# Nanobody Side Chains at an Arginine-Rich Site on a RidA Family Protein

The target is a RidA family protein from Pseudomonadota, and the binder is a nanobody of 119 residues. RidA proteins are best known for clearing reactive enamine and imine intermediates from metabolism. The structures here are computed models, and each edit's effect on binding is inferred from how confidently a structure prediction model scores the interface; nothing has been measured.

The site poses a mixed chemical problem. One part is a loop running from D20 to T30, rich in charge and including R26 and R28. The other is a helical surface where R36, K43 and R78 sit among the polar residues Q37 and T40 and the aromatic F79. A binder has to satisfy several positive charges while also finding enough nonpolar surface to cover. Long arginine side chains offer both: a charged end that suits acids, and a carbon chain that rings and aliphatic groups can rest against.

Target sequence: MSTVVRGGDFLFVRGLTAVDPQSGERVRGTTASETRQILTHLKQLLEAAGSSLERVVKVNVWLHSMLEAPNMNEVYARFFSDPPPARTVCGARLPDGVKVIIECTALA

Starting nanobody sequence: EVQLLESGGGLVQPGGSLRLSCAASGRTIRFNYMAWFRQAPGKERELVSEINRGGIAYYADSVKGRFTISRDNSKNTLYLQMNSLKPEDTAVYYCNAFSGPKGSDLAYWGQGTLVTVSS

Backbone model:
């Protein structure tokens, strides 16, 4: 399954979970630590594809619990400039141990 | 190029102690967070402890009261004091550091150091 797909002027990044991007190994932690690992990985993926976090236009965040949104937001806010991309945040039943999934759309 | 170098792993008996170190080499980088993760055979890599630049630390429940994380910002070095070691602490321990998302280098992982707790 592709991680990044180009369609026209946009890049579509699949839902990311916390991983070490060099080894591909899943990592587990707090909501904040998973958010940090995911957004660091997203930055790397976009830059490798010729884009950047500043070119992200839409973000979707899924949390294992909406009670954790403040912990995710504390980290998230440090990765995106003003004005931030459009964003949806929802609670969902996530795979065992996963606290956060994030996907995005960016300009190519 | 910046590299994280772990040391201090080894074989130890249950109830024993080890002190892990992680030193950054290469150009000087200011890390906002540093952390220890571990990965036992057949398991996912899990957060053990993390510490911000101000010294505020988090510990996983499985190690709380037994492990102490610390950092020396002047040497850019991270430590983990592991006491009262148990066989379930057997894992490869990884150093992780995060410099920040804005205009700076990405997060870094070390190569890992093996800790074996066995009779």
């Amino acid at each position: 399954m592709s991680t990044v797909v180009r369609g026209g002027d946009f890049l579509f990044v699949r839902g990311l979970t916390a991983v070490d991007p060099q080894s591909g190994e899943r990592v587990r932690g707090t909501t904040a630590s998973e958010t940090r690992q995911i957004l660091t990985h997203l930055k790397q993926l976009l830059e490798a594809a010729g884009s950047s976090l500043e070119r992200v236009v839409k973000v979707n965040v899924w949390l294992h619990s909406m009670l954790e949104a403040p912990n995710m937001n504390e980290v998230y806010a440090r990765f995106f400039s003003d004005p931030p991309p459009a964003r949806t945040v929802c609670g969902a039943r996530l795979p065992d141990g996963v606290k956060v999934i994030i996907e995005c759309t960016a300009l190519a | 190029e910046v590299q994280l170098l772990e040391s201090g792993g080894g074989l130890v008996q249950p109830g024993g102690s080890l002190r892990l170190s992680c030193a950054a080499s290469g150009r000087t980088i200011r890390f906002n967070y540093m952390a220890w993760f571990r990965q036992a055979p057949g398991k996912e890599r899990e957060l053990v402890s993390e510490i911000n630049r101000g010294g505020i630390a988090y510990y996983a429940d499985s190690v709380k009261g037994r492990f102490t994380i610390s950092r020396d910002n002047s040497k850019n070095t991270l430590y983990l004091q592991m006491n009262s070691l148990k066989p379930e602490d057997t894992a490869v321990y990884y150093c992780n550091a995060f410099s920040g998302p804005k205009g700076s280098d990405l997060a870094y992982w070390g190569q890992g150091t093996l800790v074996t707790v066995s009779s």

Residues are numbered sequentially along each chain, not by an antibody scheme. In the starting model, the nanobody's framework faces the target's charged loop: E44 forms salt bridges with R26 and R28, R45 pairs with D20, and F37 and W109 lie against V27. In CDR2, E50 pairs with R36 and Y58 covers T30. CDR1 places Y33 on R36, and CDR3 lays F98 over R36 and F79, with P101 and L106 nearby. This design is the first current lead.

## 1. G103->S

The edit replaces a CDR3 glycine with serine, and it is expected to leave affinity about unchanged. In the current lead, G103 has no steady contact with the target. In the mutant, the backbone of S103 hydrogen-bonds to target K43, but the new hydroxyl group is not what makes that bond. One added polar contact at the edge of the loop probably counts for little. The current lead stays as it is.

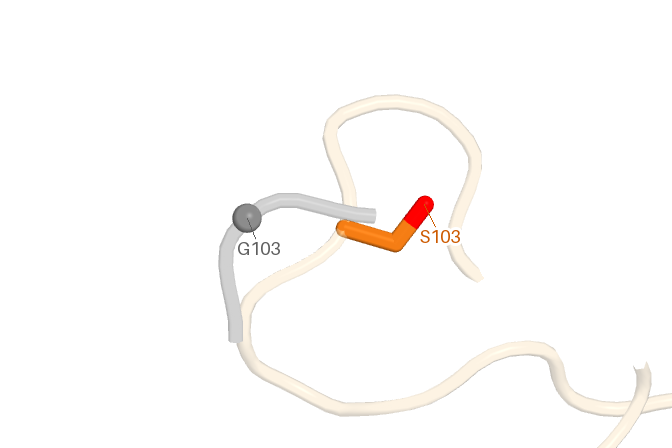
Close-up of G103->S, with the old side chain in gray and the new one in orange; no target residue (blue) is close enough to be drawn. In every panel, a dashed line is a polar contact in that particular model; the text counts only contacts that most of the models share.

## 2. Y58->F

This CDR2 edit removes only the hydroxyl group of a tyrosine, and the mutant is expected to have reduced affinity. Y58 rests against target T30 in the current lead, whereas the model does not settle on a reliable position for F58. The ring is still present, so the likely loss is the tyrosine's polar hydroxyl, which may suit this polar, charged neighborhood. Y58 is kept.

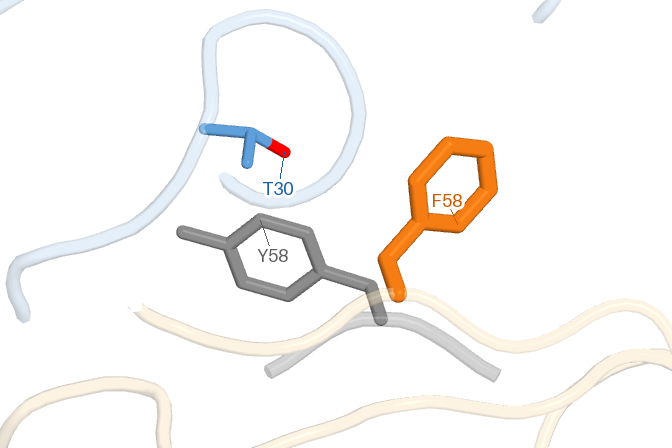
Close-up of Y58->F, with target residue T30 drawn.

## 3. Y58->L

At the same CDR2 position, leucine now replaces tyrosine. Predicted affinity again falls. The packing of Y58 on target T30 gives way to a leucine whose placement is uncertain. Leucine is nonpolar and has neither ring nor hydroxyl, so it probably makes a poorer partner for threonine than tyrosine does. The current lead is unchanged.

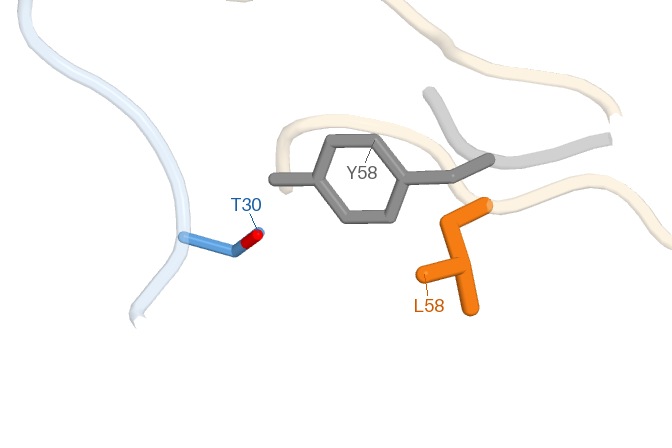
Close-up of Y58->L, with target residue T30 drawn.

## 4. A107->D

Here a small nonpolar residue near the end of CDR3 becomes an acid, and the mutant is expected to reduce affinity. A107 makes only marginal contact with target T40. D107 has no dependable modelled position, so no new partner can be assigned to it. A plausible reason is that a negative charge is costly to place where the neighboring target residue, T40, offers no opposite charge. A107 remains in the current lead.

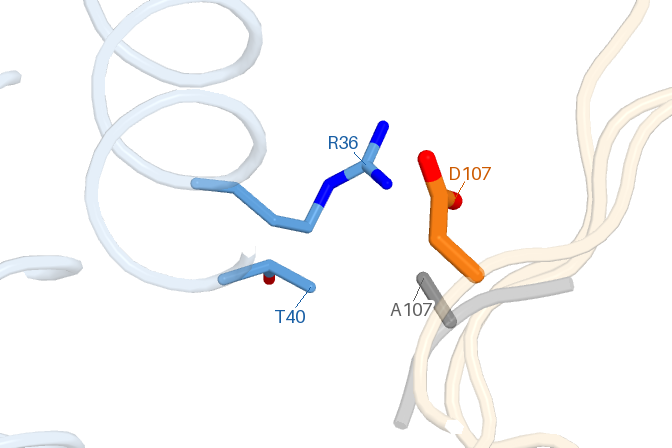
Close-up of A107->D, with target residues R36 and T40 drawn.

## 5. A107->L

The same alanine is now exchanged for leucine, and this edit is expected to enhance affinity by a large margin. Where A107 only grazes target T40, L107 packs against both Q37 and T40. Its neighbor L106 also gains contact with F79. There are losses too: N96 no longer hydrogen-bonds to Q37, and W109 no longer packs on D20. The larger nonpolar side chain probably more than repays them by covering surface that alanine is too small to reach. A107->L is carried forward, and the current lead now has L107.

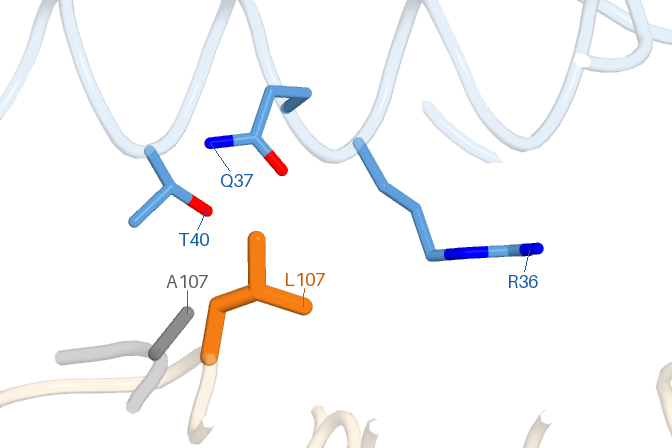
Close-up of A107->L, with target residues R36, Q37 and T40 drawn.

## 6. S104->T

This edit adds one methyl group to a CDR3 serine, and predicted affinity stays about level. S104 has only a marginal contact with target K43, and T104 has no steady contact at all. Since there was so little interaction to lose, the small change in size probably matters little. The current lead keeps S104.

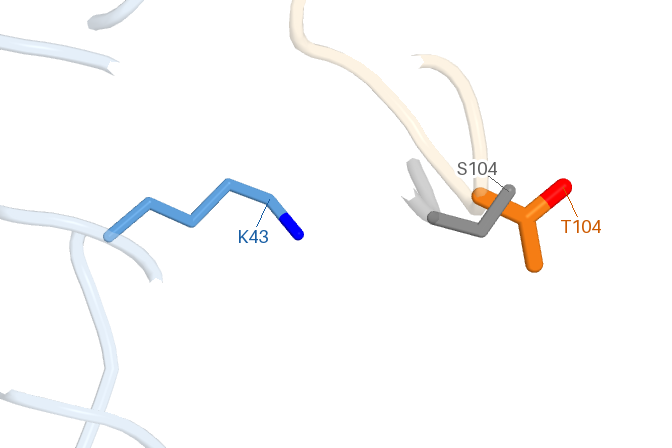
Close-up of S104->T, with target residue K43 drawn.

## 7. A57->T

In CDR2, threonine takes the place of alanine, with no appreciable change expected in affinity. Neither A57 nor T57 makes a steady contact with the target. The position appears to lie outside the working interface, which would explain why a larger, more polar side chain makes no clear difference. A57 stays.

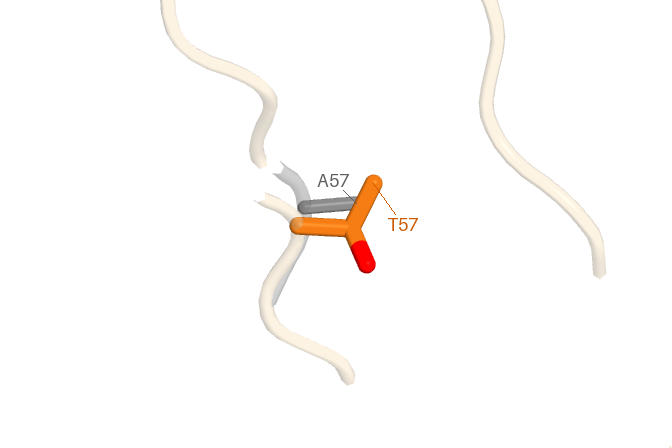
Close-up of A57->T; no target residue is close enough to be drawn.

## 8. Y58->N

The edit returns to CDR2 position 58, this time with asparagine, and the mutant is expected to reduce affinity. The packing of Y58 on target T30 disappears, and N58 makes no steady contact. The effects reach CDR3 as well: L107 gains contact with R36, while L106 loses F79. Asparagine is polar but small and has no ring, so polarity alone probably cannot replace tyrosine here. Y58 is retained.

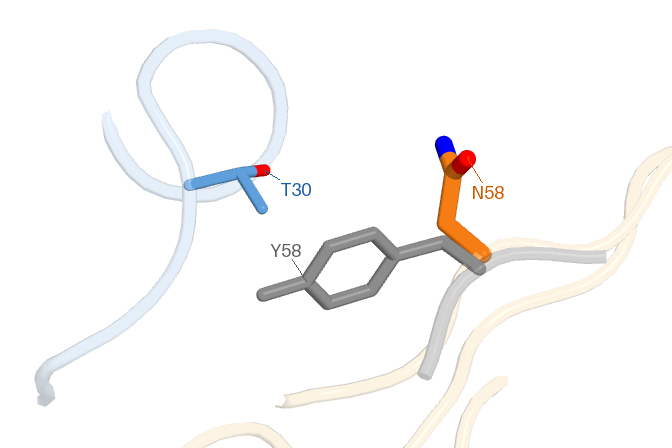
Close-up of Y58->N, with target residue T30 drawn.

## 9. L107->I

Leucine at CDR3 position 107 becomes isoleucine, a side chain of the same size but different branching. The model expects reduced affinity. Both L107 and I107 pack on target residues Q37 and T40, so the listed contacts do not explain the difference. At most, the result suggests that the shape of the nonpolar group matters as well as its bulk. The current lead keeps L107.

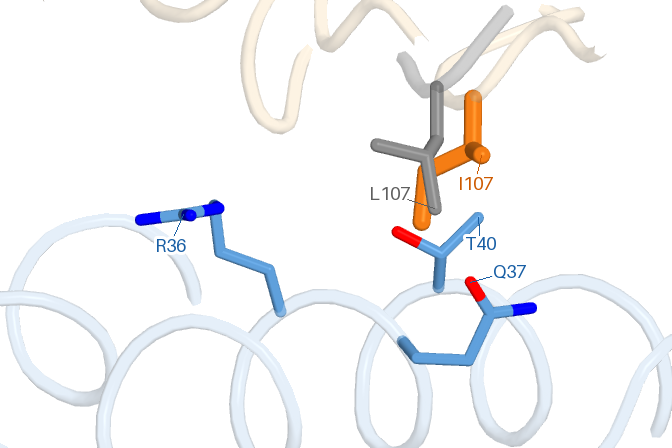
Close-up of L107->I, with target residues R36, Q37 and T40 drawn.

## 10. F98->P

A CDR3 phenylalanine is replaced by proline, and a severe loss of affinity is predicted. F98 lies across target R36 and F79, giving the loop an aromatic contact with both a cation and another ring. P98 cannot be placed with confidence. Proline is smaller and not aromatic, so it probably cannot cover the same surface. F98 stays in the current lead.

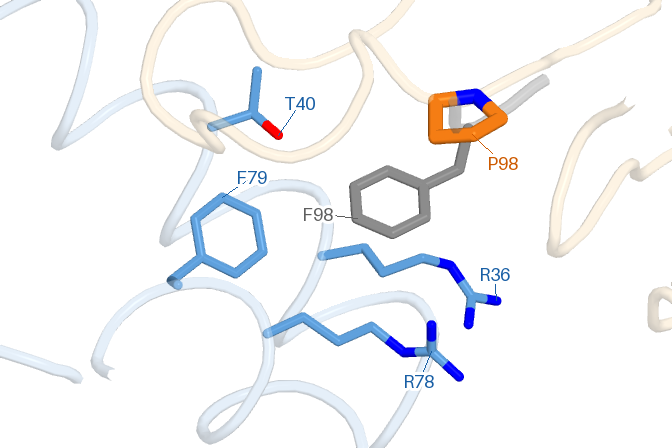
Close-up of F98->P, with the mutant laid onto the earlier design's pose and target residues R36, T40, R78 and F79 drawn.

## 11. D105->S

This edit exchanges a CDR3 acid for a small, uncharged polar residue, and it is expected to enhance affinity. D105 makes no steady contact with the target. S105 does: its side chain hydrogen-bonds to the backbone of R78, and it packs on F79. L106 gives up its own contact with F79 in the process. A small neutral group probably fits beside the aromatic F79 more easily than a charged one. D105->S joins A107->L in the current lead.

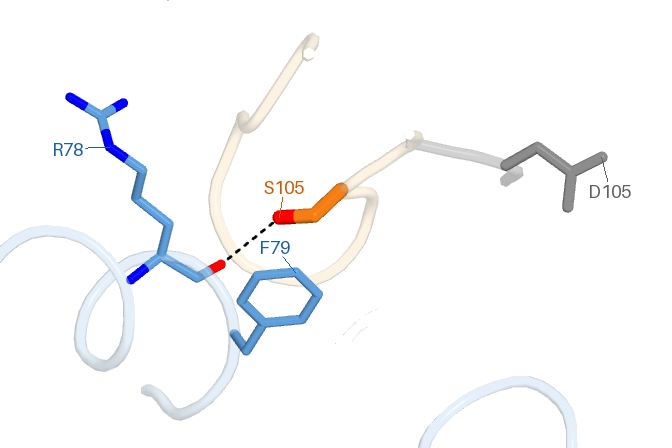
Close-up of D105->S, with the old binder laid onto the new pose and target residues R78 and F79 drawn.

## 12. G100->S

Serine replaces a CDR3 glycine, and the mutant is expected to have reduced affinity, even though its contacts look richer. G100 only grazes target R78, while S100 packs on it, and framework residue E46 gains a salt bridge with R28. These contacts do not account for the decline. The added size of serine may disturb this part of the loop, but the model does not show how. G100 is kept.

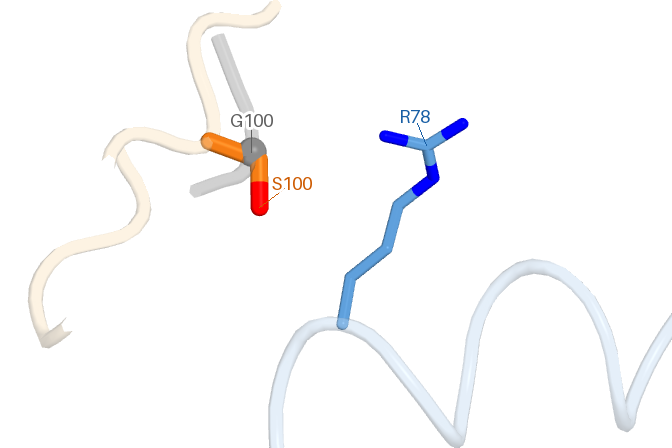
Close-up of G100->S, with target residue R78 drawn.

## 13. F98->M

Methionine takes the place of phenylalanine at CDR3 position 98, and predicted affinity declines. In the current lead, F98 packs on target R36, R78 and F79; M98 keeps R36 and F79 but not R78. Other contacts appear, with the backbone of G100 and residue S105 both hydrogen-bonding to R78, and K102 packing on A77. They do not offset the change. Methionine is nonpolar and flexible but lacks the flat aromatic ring, which is probably what this spot favors. F98 remains.

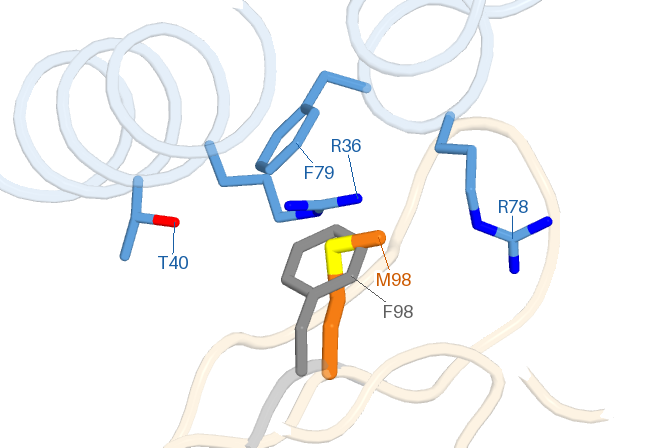
Close-up of F98->M, with target residues R36, T40, R78 and F79 drawn.

## 14. Y33->D

A CDR1 tyrosine becomes aspartate, and the mutant is expected to reduce affinity sharply. Y33 packs on target R36. D33 still touches R36 and adds salt bridges with R36 and R78, but it also sits near the like-charged E74. Elsewhere, E50 gains a hydrogen bond to T30, R53 comes close to the like-charged R78, and R45 loses its salt bridge with D20. The new ion pairs evidently do not compensate in the model, probably because the broad aromatic surface of tyrosine is gone. Y33 stays.

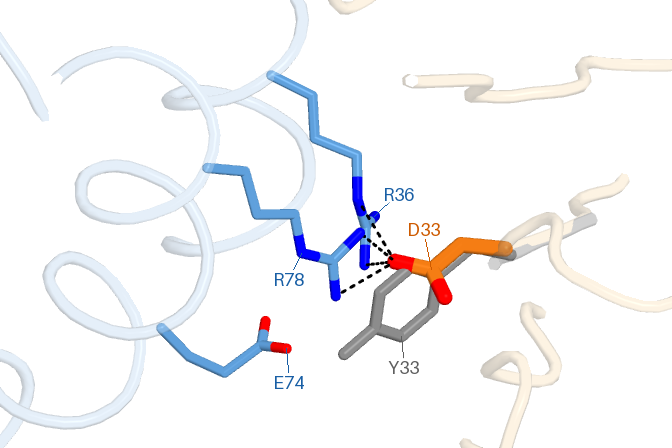
Close-up of Y33->D, with target residues R36, E74 and R78 drawn.

## 15. Y33->Q

Glutamine is now placed at the same CDR1 position, and a large drop in affinity is again predicted. The packing of Y33 on target R36 is replaced by a side chain with no reliable modelled position. Glutamine is polar and uncharged, so repulsion from E74 cannot be the explanation here. The loss of the aromatic ring is common to both edits at this position and is the simpler inference. The current lead is unchanged.

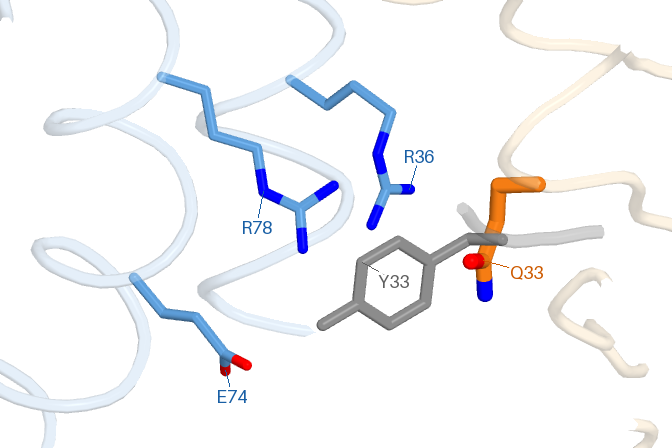
Close-up of Y33->Q, with target residues R36, E74 and R78 drawn.

## 16. L107->D

In this CDR3 edit, aspartate replaces leucine, and the mutant is expected to reduce affinity severely. L107 packs on target Q37 and T40, while D107 has no confident placement. Swapping a sizable nonpolar group for a charged one probably gives up that coverage without a clear ionic partner in return. L107 is kept.

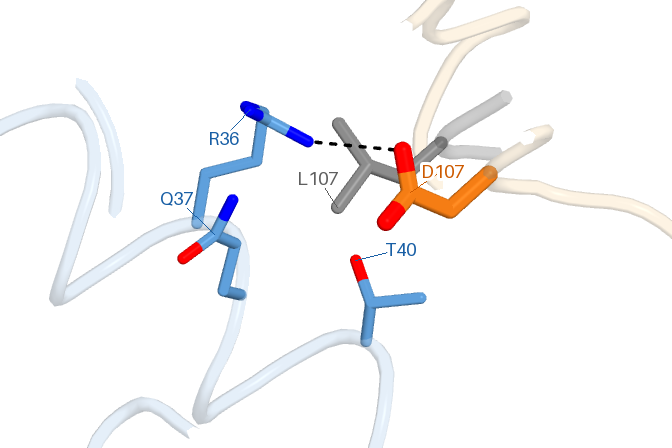
Close-up of L107->D, with target residues R36, Q37 and T40 drawn.

## The overall best design

The best design is the starting nanobody with two edits, A107->L and D105->S. Its predicted affinity is far better than that of the starting design, although the model is only moderately confident in the interface.

Final nanobody sequence: EVQLLESGGGLVQPGGSLRLSCAASGRTIRFNYMAWFRQAPGKERELVSEINRGGIAYYADSVKGRFTISRDNSKNTLYLQMNSLKPEDTAVYYCNAFSGPKGSSLLYWGQGTLVTVSS

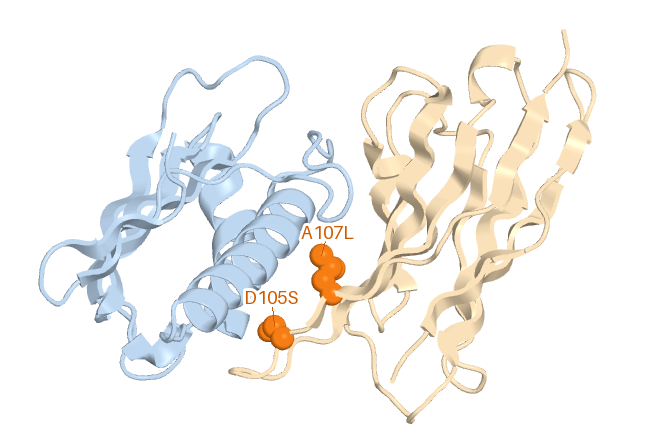
The whole final complex, with the target in pale blue, the nanobody in pale orange, and the side chains that differ from the start shown as orange spheres.

## What this target wants from a binder

The predictions favor a binder that covers the arginine-bearing helical surface with well-shaped nonpolar and aromatic groups. Tyrosine at 33, on R36, and phenylalanine at 98, over R36, R78 and F79, appear to be anchors. Both replacements tried at 33 cost heavily, as did proline at 98; methionine there was less damaging but still worse. An arginine on the target is therefore not automatically a call for an acid: at 33, new salt bridges did not make up for the lost ring.

Position 107 favors leucine, which packs on Q37 and T40. Alanine appears too small, isoleucine is less favorable for reasons the contacts do not show, and aspartate is best avoided. Position 105 favors a small, neutral, polar side chain that can reach the backbone of R78 and sit against F79; only serine was compared with the original aspartate. Position 58 favors tyrosine against T30. Phenylalanine, leucine and asparagine all fell short, which suggests that ring and hydroxyl matter together.

G100 is better left alone, although the reason is unclear. The single edits tried at 57, 103 and 104 changed little, so those positions seem less promising for gains. The charged framework and CDR2 contacts, E44 with R26 and R28, R45 with D20, and E50 with R36, persist in the final model and match opposite charges sensibly, but none was tested by an edit, so their importance remains an assumption.